User: How does this starting minibinder sit on its target, an ImmA/IrrE family metallo-endopeptidase from Segatella copri?

Target: MEKLEYIPGDLVFHYIPKTTIKKYVKVYVCSTNNALSLEDMDGKLYDYIGVLYPIPLTPDILEKNEWKKLYEKFFEKNVNDIRLTIEFSENIYVAINRIFIMEIHYIHELQHLLFGLGLNSEMEV

Starting binder: MKTPKEILEIRLEELEKLIKRRGPDDPFSKMAQRFIDSVSEAIDEKTDKELILMIKAVYSQYLKN

Reply: All structures and outcomes here are model predictions, with no experiment behind them. The binder's second helix lays Met31, Arg34, Phe35 and Ser38 against target Phe100, while binder Ala42 and Lys46 meet target Ile99. On the third helix, Leu53 touches target Ile82, and Met54 touches target Ile99 and Ile101. Binder residues 61 to 64 lie along the target's N-terminus.

User: What happens if the first step changes the binder with R34L, M54V and S60F?

Reply: Predicted affinity falls sharply. No reliable pose emerges, so only the old contacts can guide us. Valine may not reach target Ile99 and Ile101 as methionine does, and phenylalanine may crowd a spot where serine only grazes the target.

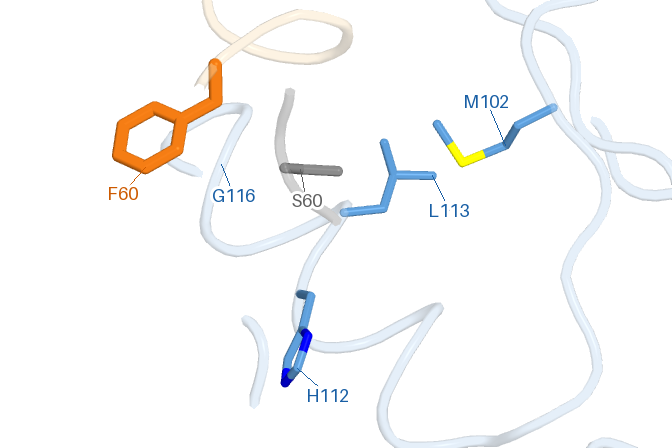
S60F overlaid on the earlier pose near target Met102, His112, Leu113 and Gly116, with old side chains gray, new ones orange and target residues blue. Here and below, any dashes link polar atoms that lie close in one sampled model; the discussion ignores those that don't recur across predictions.

User: And V39F, L53F and Q61Y?

Reply: They are predicted to be very damaging. Binder Val39 has no steady target contact, but Leu53 rests on target Ile82 and Gln61 on target Met102 and Glu109. Three new rings may be too bulky, though the model cannot place the variant well enough to tell.

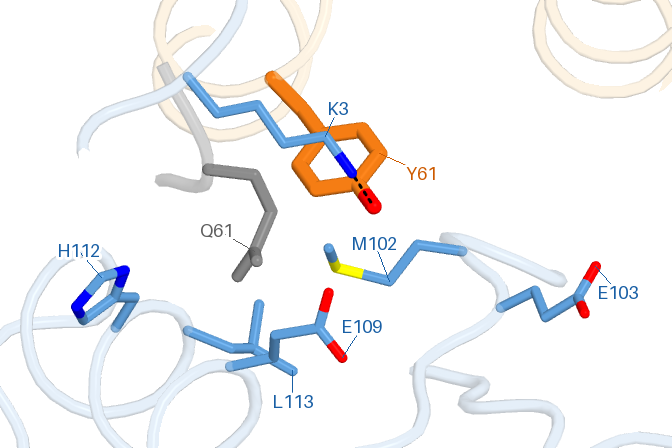
Q61Y near target Met102, Glu109 and His112.

User: What about A42M, L53F and S60G?

Reply: Predicted affinity drops steeply, leaving the pose uncertain. The side chains facing target Ile99 and Ile82 both grow, and glycine tends to loosen a helix. Any of these could contribute.

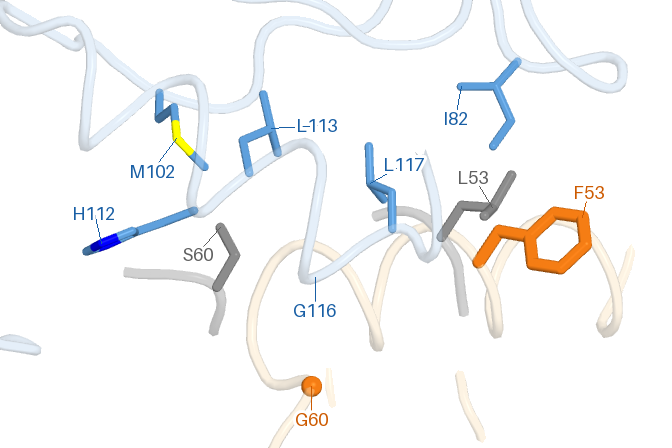
L53F and S60G overlaid near target Ile82, Leu113 and Gly116.

User: Near the binder's tail, what do L63Y and K64W do?

Reply: The pair is predicted to be highly damaging. Binder Leu63 packs against target Glu2 and shares a backbone hydrogen bond with it, while Lys64 touches target Leu4. Large aromatics might disturb this arrangement, and no dependable one replaces it.

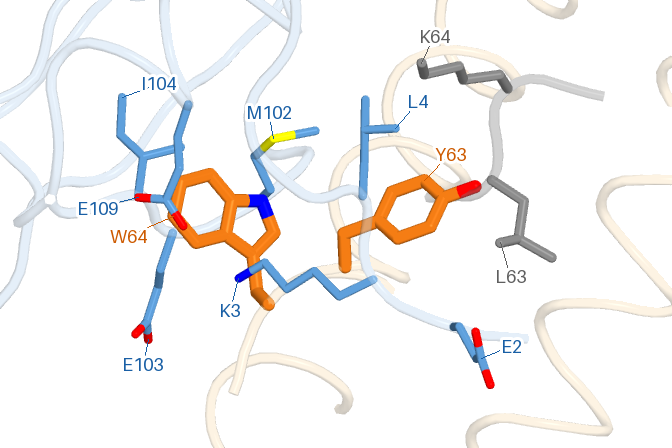
L63Y and K64W overlaid near target Glu2, Lys3 and Leu4.

User: How do R34G, S38D and K46E fare?

Reply: Predicted affinity falls a long way, with no convincing docking. Glycine removes the side chain lying on target Tyr93 and Phe100. Binder Ser38 hydrogen-bonds to the backbone of target Phe100, where aspartate's charge may fit poorly.

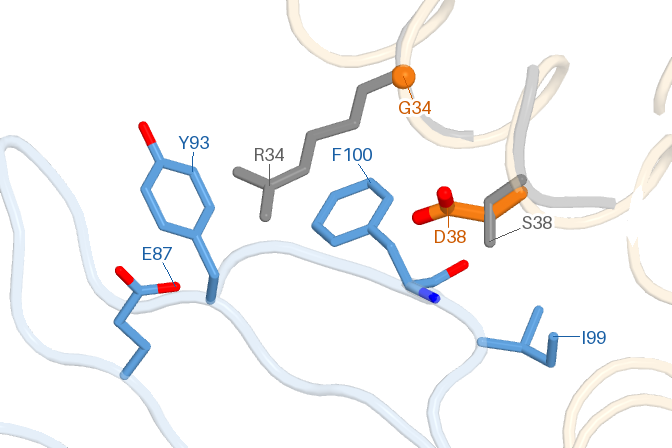
S38D and R34G overlaid near target Tyr93, Ile99 and Phe100.

User: Suppose the changes are Q61R and Y62F.

Reply: The model expects heavy damage and settles on no pose. Arginine adds length and charge where binder Gln61 meets target Met102 and Glu109. Phenylalanine strips the hydroxyl from binder Tyr62, which lies against target Met1 and Lys3.

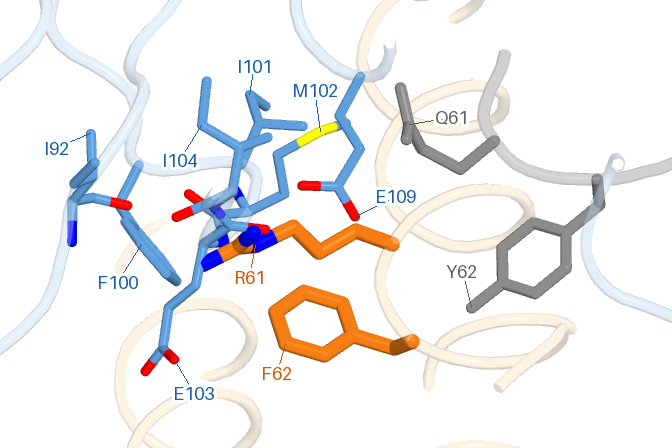
Q61R and Y62F overlaid near target Ile101, Met102 and Glu109.

User: What follows from R11L, E14A and E16K?

Reply: Predicted affinity rises, and this becomes the incumbent. These first-helix positions have no steady target contact before or after, so the effect is presumably indirect, perhaps through helix stability or charge. The pose shifts: binder Met31 gains target Met102, Met54 gains target Ile96, and Glu50 hydrogen-bonds to target Asn97. Binder Gln61 lets go of target Leu4 and Glu109.

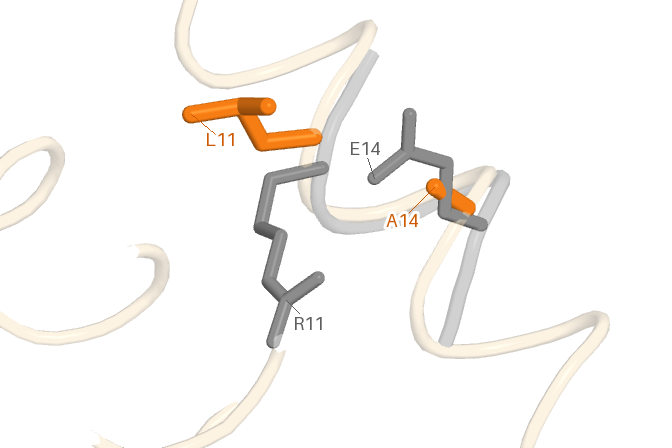
R11L and E14A, with the earlier binder overlaid and no target residue near enough to draw.

User: On that incumbent, what about M31R and F35V?

Reply: Predicted affinity plunges, and the placement becomes unreliable. Binder Met31 covers target Phe100, Met102 and Glu103, and Phe35 covers target Phe100 and Ile101. Adding charge to this mostly greasy patch while removing a ring probably weakens the packing.

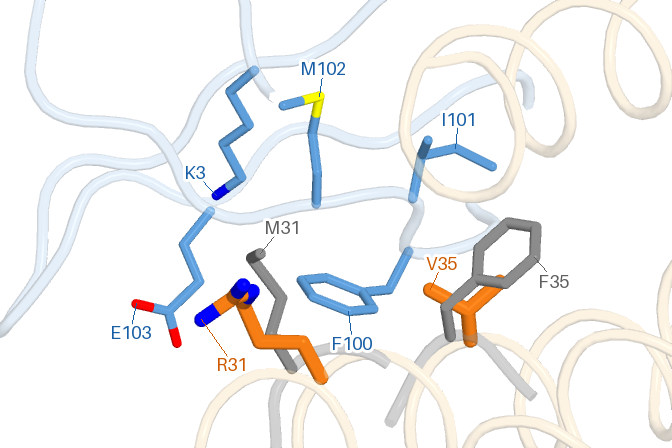
M31R and F35V near target Phe100, Ile101 and Met102.

User: And R34M with V39I?

Reply: That combination is predicted to be severely damaging. Methionine replaces the arginine on target Tyr93 and Phe100, and isoleucine enlarges a valine that only brushes target Ile99. With no trustworthy pose, the contacts leave the size of the loss unexplained.

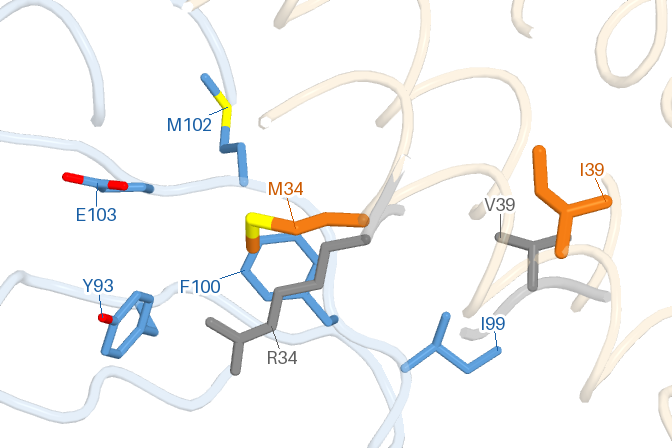
R34M and V39I overlaid near target Tyr93, Ile99 and Phe100.

User: What do S38L and K46I do?

Reply: They cause a large fall in predicted affinity, and the binder finds no clear seat. Leucine is bulkier than serine and lacks a hydroxyl to bond with the backbone of target Phe100. The effect of isoleucine beside target Ile99 cannot be separated from that.

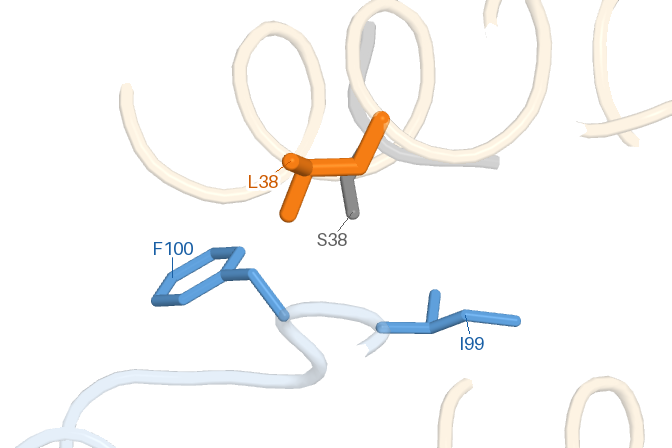
S38L overlaid near target Ile99 and Phe100.

User: How about Q61L and Y62W?

Reply: Both together are predicted to be strongly damaging. In the incumbent, Gln61 touches target Met102 and Leu113, and Tyr62 hydrogen-bonds to the backbone of target Ile101. Tryptophan may be unable to reproduce that bond, though the new geometry is unresolved.

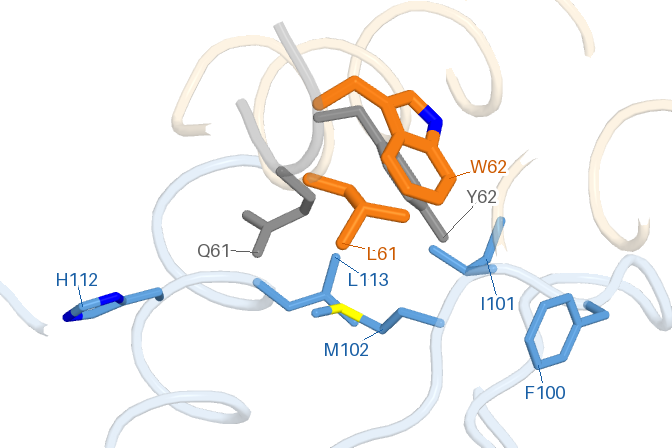
Q61L and Y62W near target Ile101, Met102 and Leu113.

User: What comes of V39S and E50I?

Reply: Predicted affinity is far lower, without a credible pose. Isoleucine's side chain cannot keep binder Glu50's hydrogen bond to target Asn97. Serine at 39, a position that hardly meets the target, might weaken the binder's own packing.

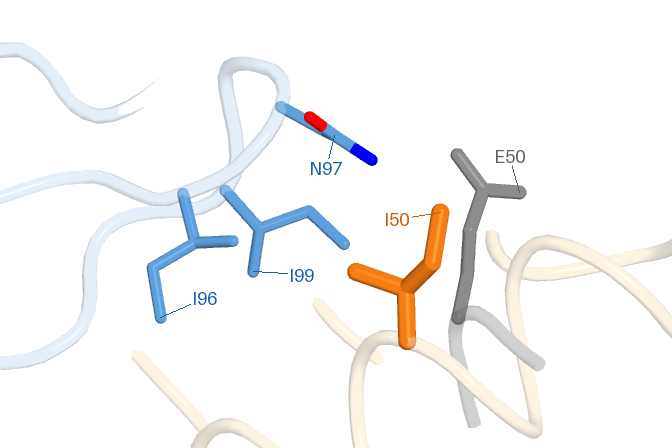
E50I overlaid near target Ile96, Asn97 and Ile99.

User: And R34F with K46L?

Reply: This step is predicted to be strongly advantageous, and it becomes the incumbent. Binder Phe34 keeps arginine's contact with target Phe100 but drops target Tyr93, while Leu46 takes over lysine's place on target Ile99. Binder Ser60 also settles against target Gly116. Nonpolar groups plausibly suit these greasy partners better than charges do. Shape may matter too, since leucine or methionine at 34 and isoleucine at 46 appear in losing combinations. Neither change can be credited alone.

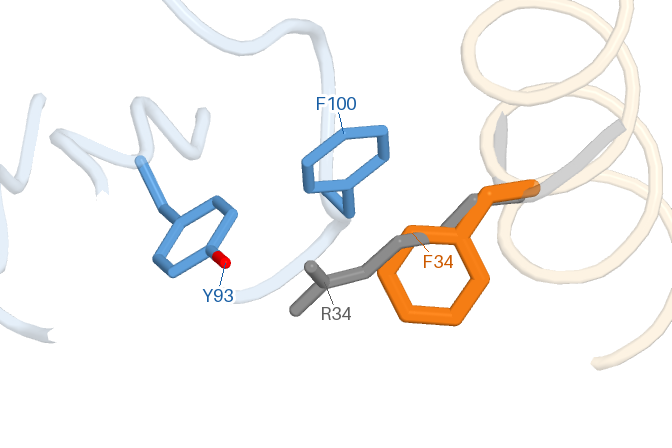
R34F near target Tyr93 and Phe100.

User: From there, what about L53R and S60N?

Reply: They are predicted to be tolerated, with affinity about level, so the incumbent stays. The old contacts with target Ile82 and Gly116 disappear, and neither new side chain finds a steady partner. The binder adopts a different pose, so this does not show that they fit the existing one.

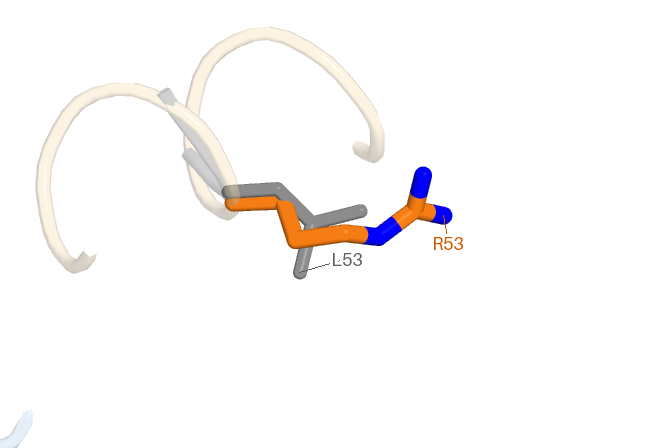
L53R, with the earlier binder overlaid and no target residue near enough to draw.

User: What happens with F34L, F35G and S38T?

Reply: Predicted affinity collapses, along with confidence in the pose. All three binder positions touch target Phe100. Two rings are lost, and although threonine keeps a hydroxyl, its extra methyl may hinder the bond to the target backbone.

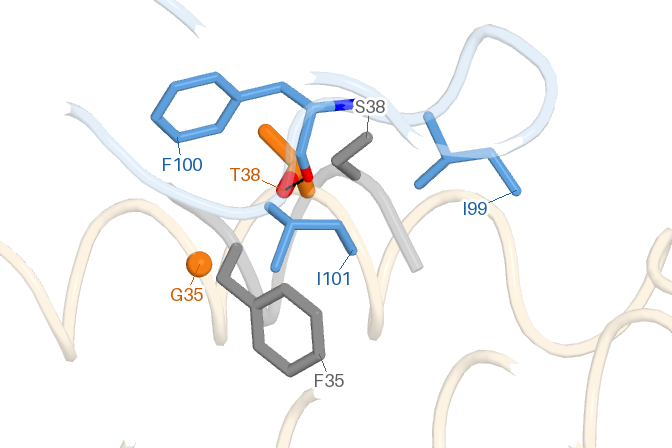
S38T and F35G near target Ile99, Phe100 and Ile101.

User: And F35I, L46F and L53F?

Reply: The predicted damage is large, and no firm pose remains. The binder loses a ring on target Phe100 and Ile101 and gains rings where its leucines meet target Ile99 and Ile82. All stay hydrophobic, which suggests that greasiness alone is insufficient.

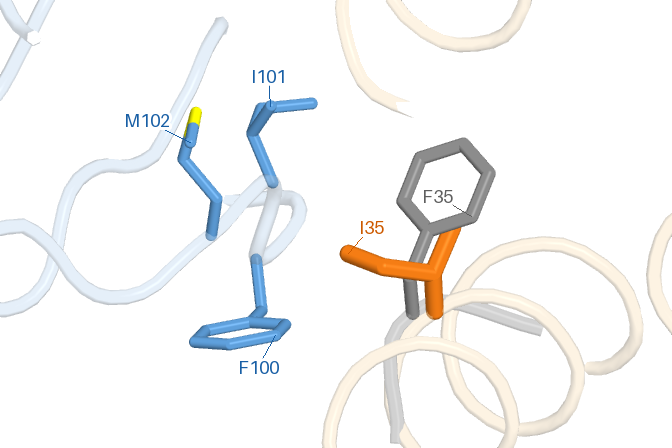
F35I overlaid near target Phe100, Ile101 and Met102.

User: How do E50S, M54L and K56M turn out?

Reply: Predicted affinity falls heavily, with the docking in doubt. Serine may be too short to reach target Asn97, and branched leucine may not span target Ile96, Ile99 and Ile101 as flexible methionine does. Binder Lys56, resting on target Leu117, also loses its charge.

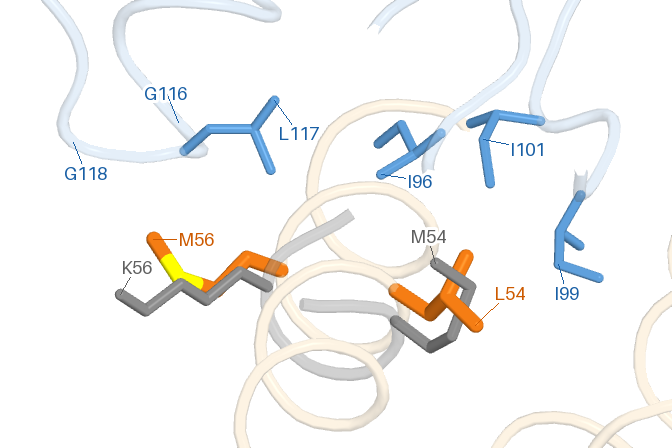
M54L and K56M near target Ile96, Ile99, Ile101 and Leu117.

User: What about A57L and S60R?

Reply: These are predicted to be very damaging. Small binder side chains sit against target Ile101 and Gly116, so larger ones could push the helix away. That is an inference, as the variant has no well-defined position.

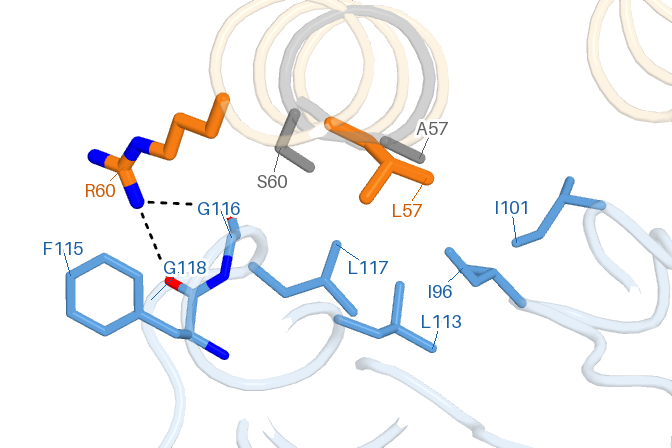
A57L and S60R near target Ile101, Leu113 and Gly116.

User: And A42G, L53A and N65D?

Reply: Predicted affinity falls sharply here, although a pose survives. Binder Gly42 only skims target Ile99, Ala53 still touches target Ile82, and position 65 stays without a steady partner. Binder Glu50 gains contact with target Ile96. Thinner packing or a looser helix could explain the loss.

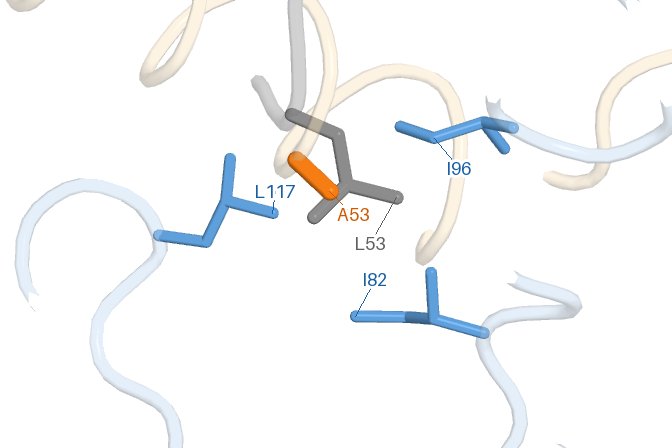
L53A near target Ile82, Ile96 and Leu117.

User: Which design comes out best overall?

Reply: The one carrying R11L, E14A, E16K, R34F and K46L. Its predicted affinity is far above the start's, and its interface is modelled with confidence.

Final binder: MKTPKEILEILLEALKKLIKRRGPDDPFSKMAQFFIDSVSEAIDELTDKELILMIKAVYSQYLKN

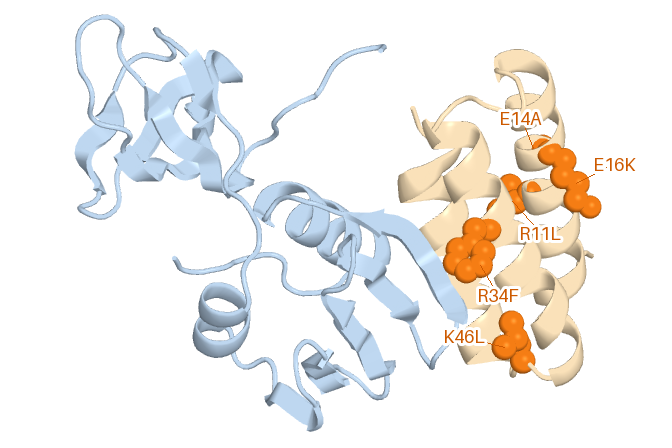
The final complex, with the target pale blue, the binder pale orange and side chains differing from the start as orange spheres.

User: So what does this target want from a binder?

Reply: The predictions favor close nonpolar packing on the target strand from Ile99 to Met102. Binder Met31, Phe34 and Phe35 gather around target Phe100, Ala42 and Leu46 cover target Ile99, and Met54 and Ala57 meet target Ile101. Small binder Ser60 sits against target Gly116.

Polar groups complete the modelled fit. Binder Ser38, Gln61 and Tyr62 hydrogen-bond to the backbone of target Phe100, His112 and Ile101 respectively. Binder Glu50 bonds to target Asn97, and Lys49 forms a salt bridge with target Asp81.

The predictions argue against losing the ring at binder position 35, replacing Ser38 or Met54, putting phenylalanine at 53, or adding large side chains at 57 and 60. Every step combines changes, so these remain tendencies rather than rules for single residues.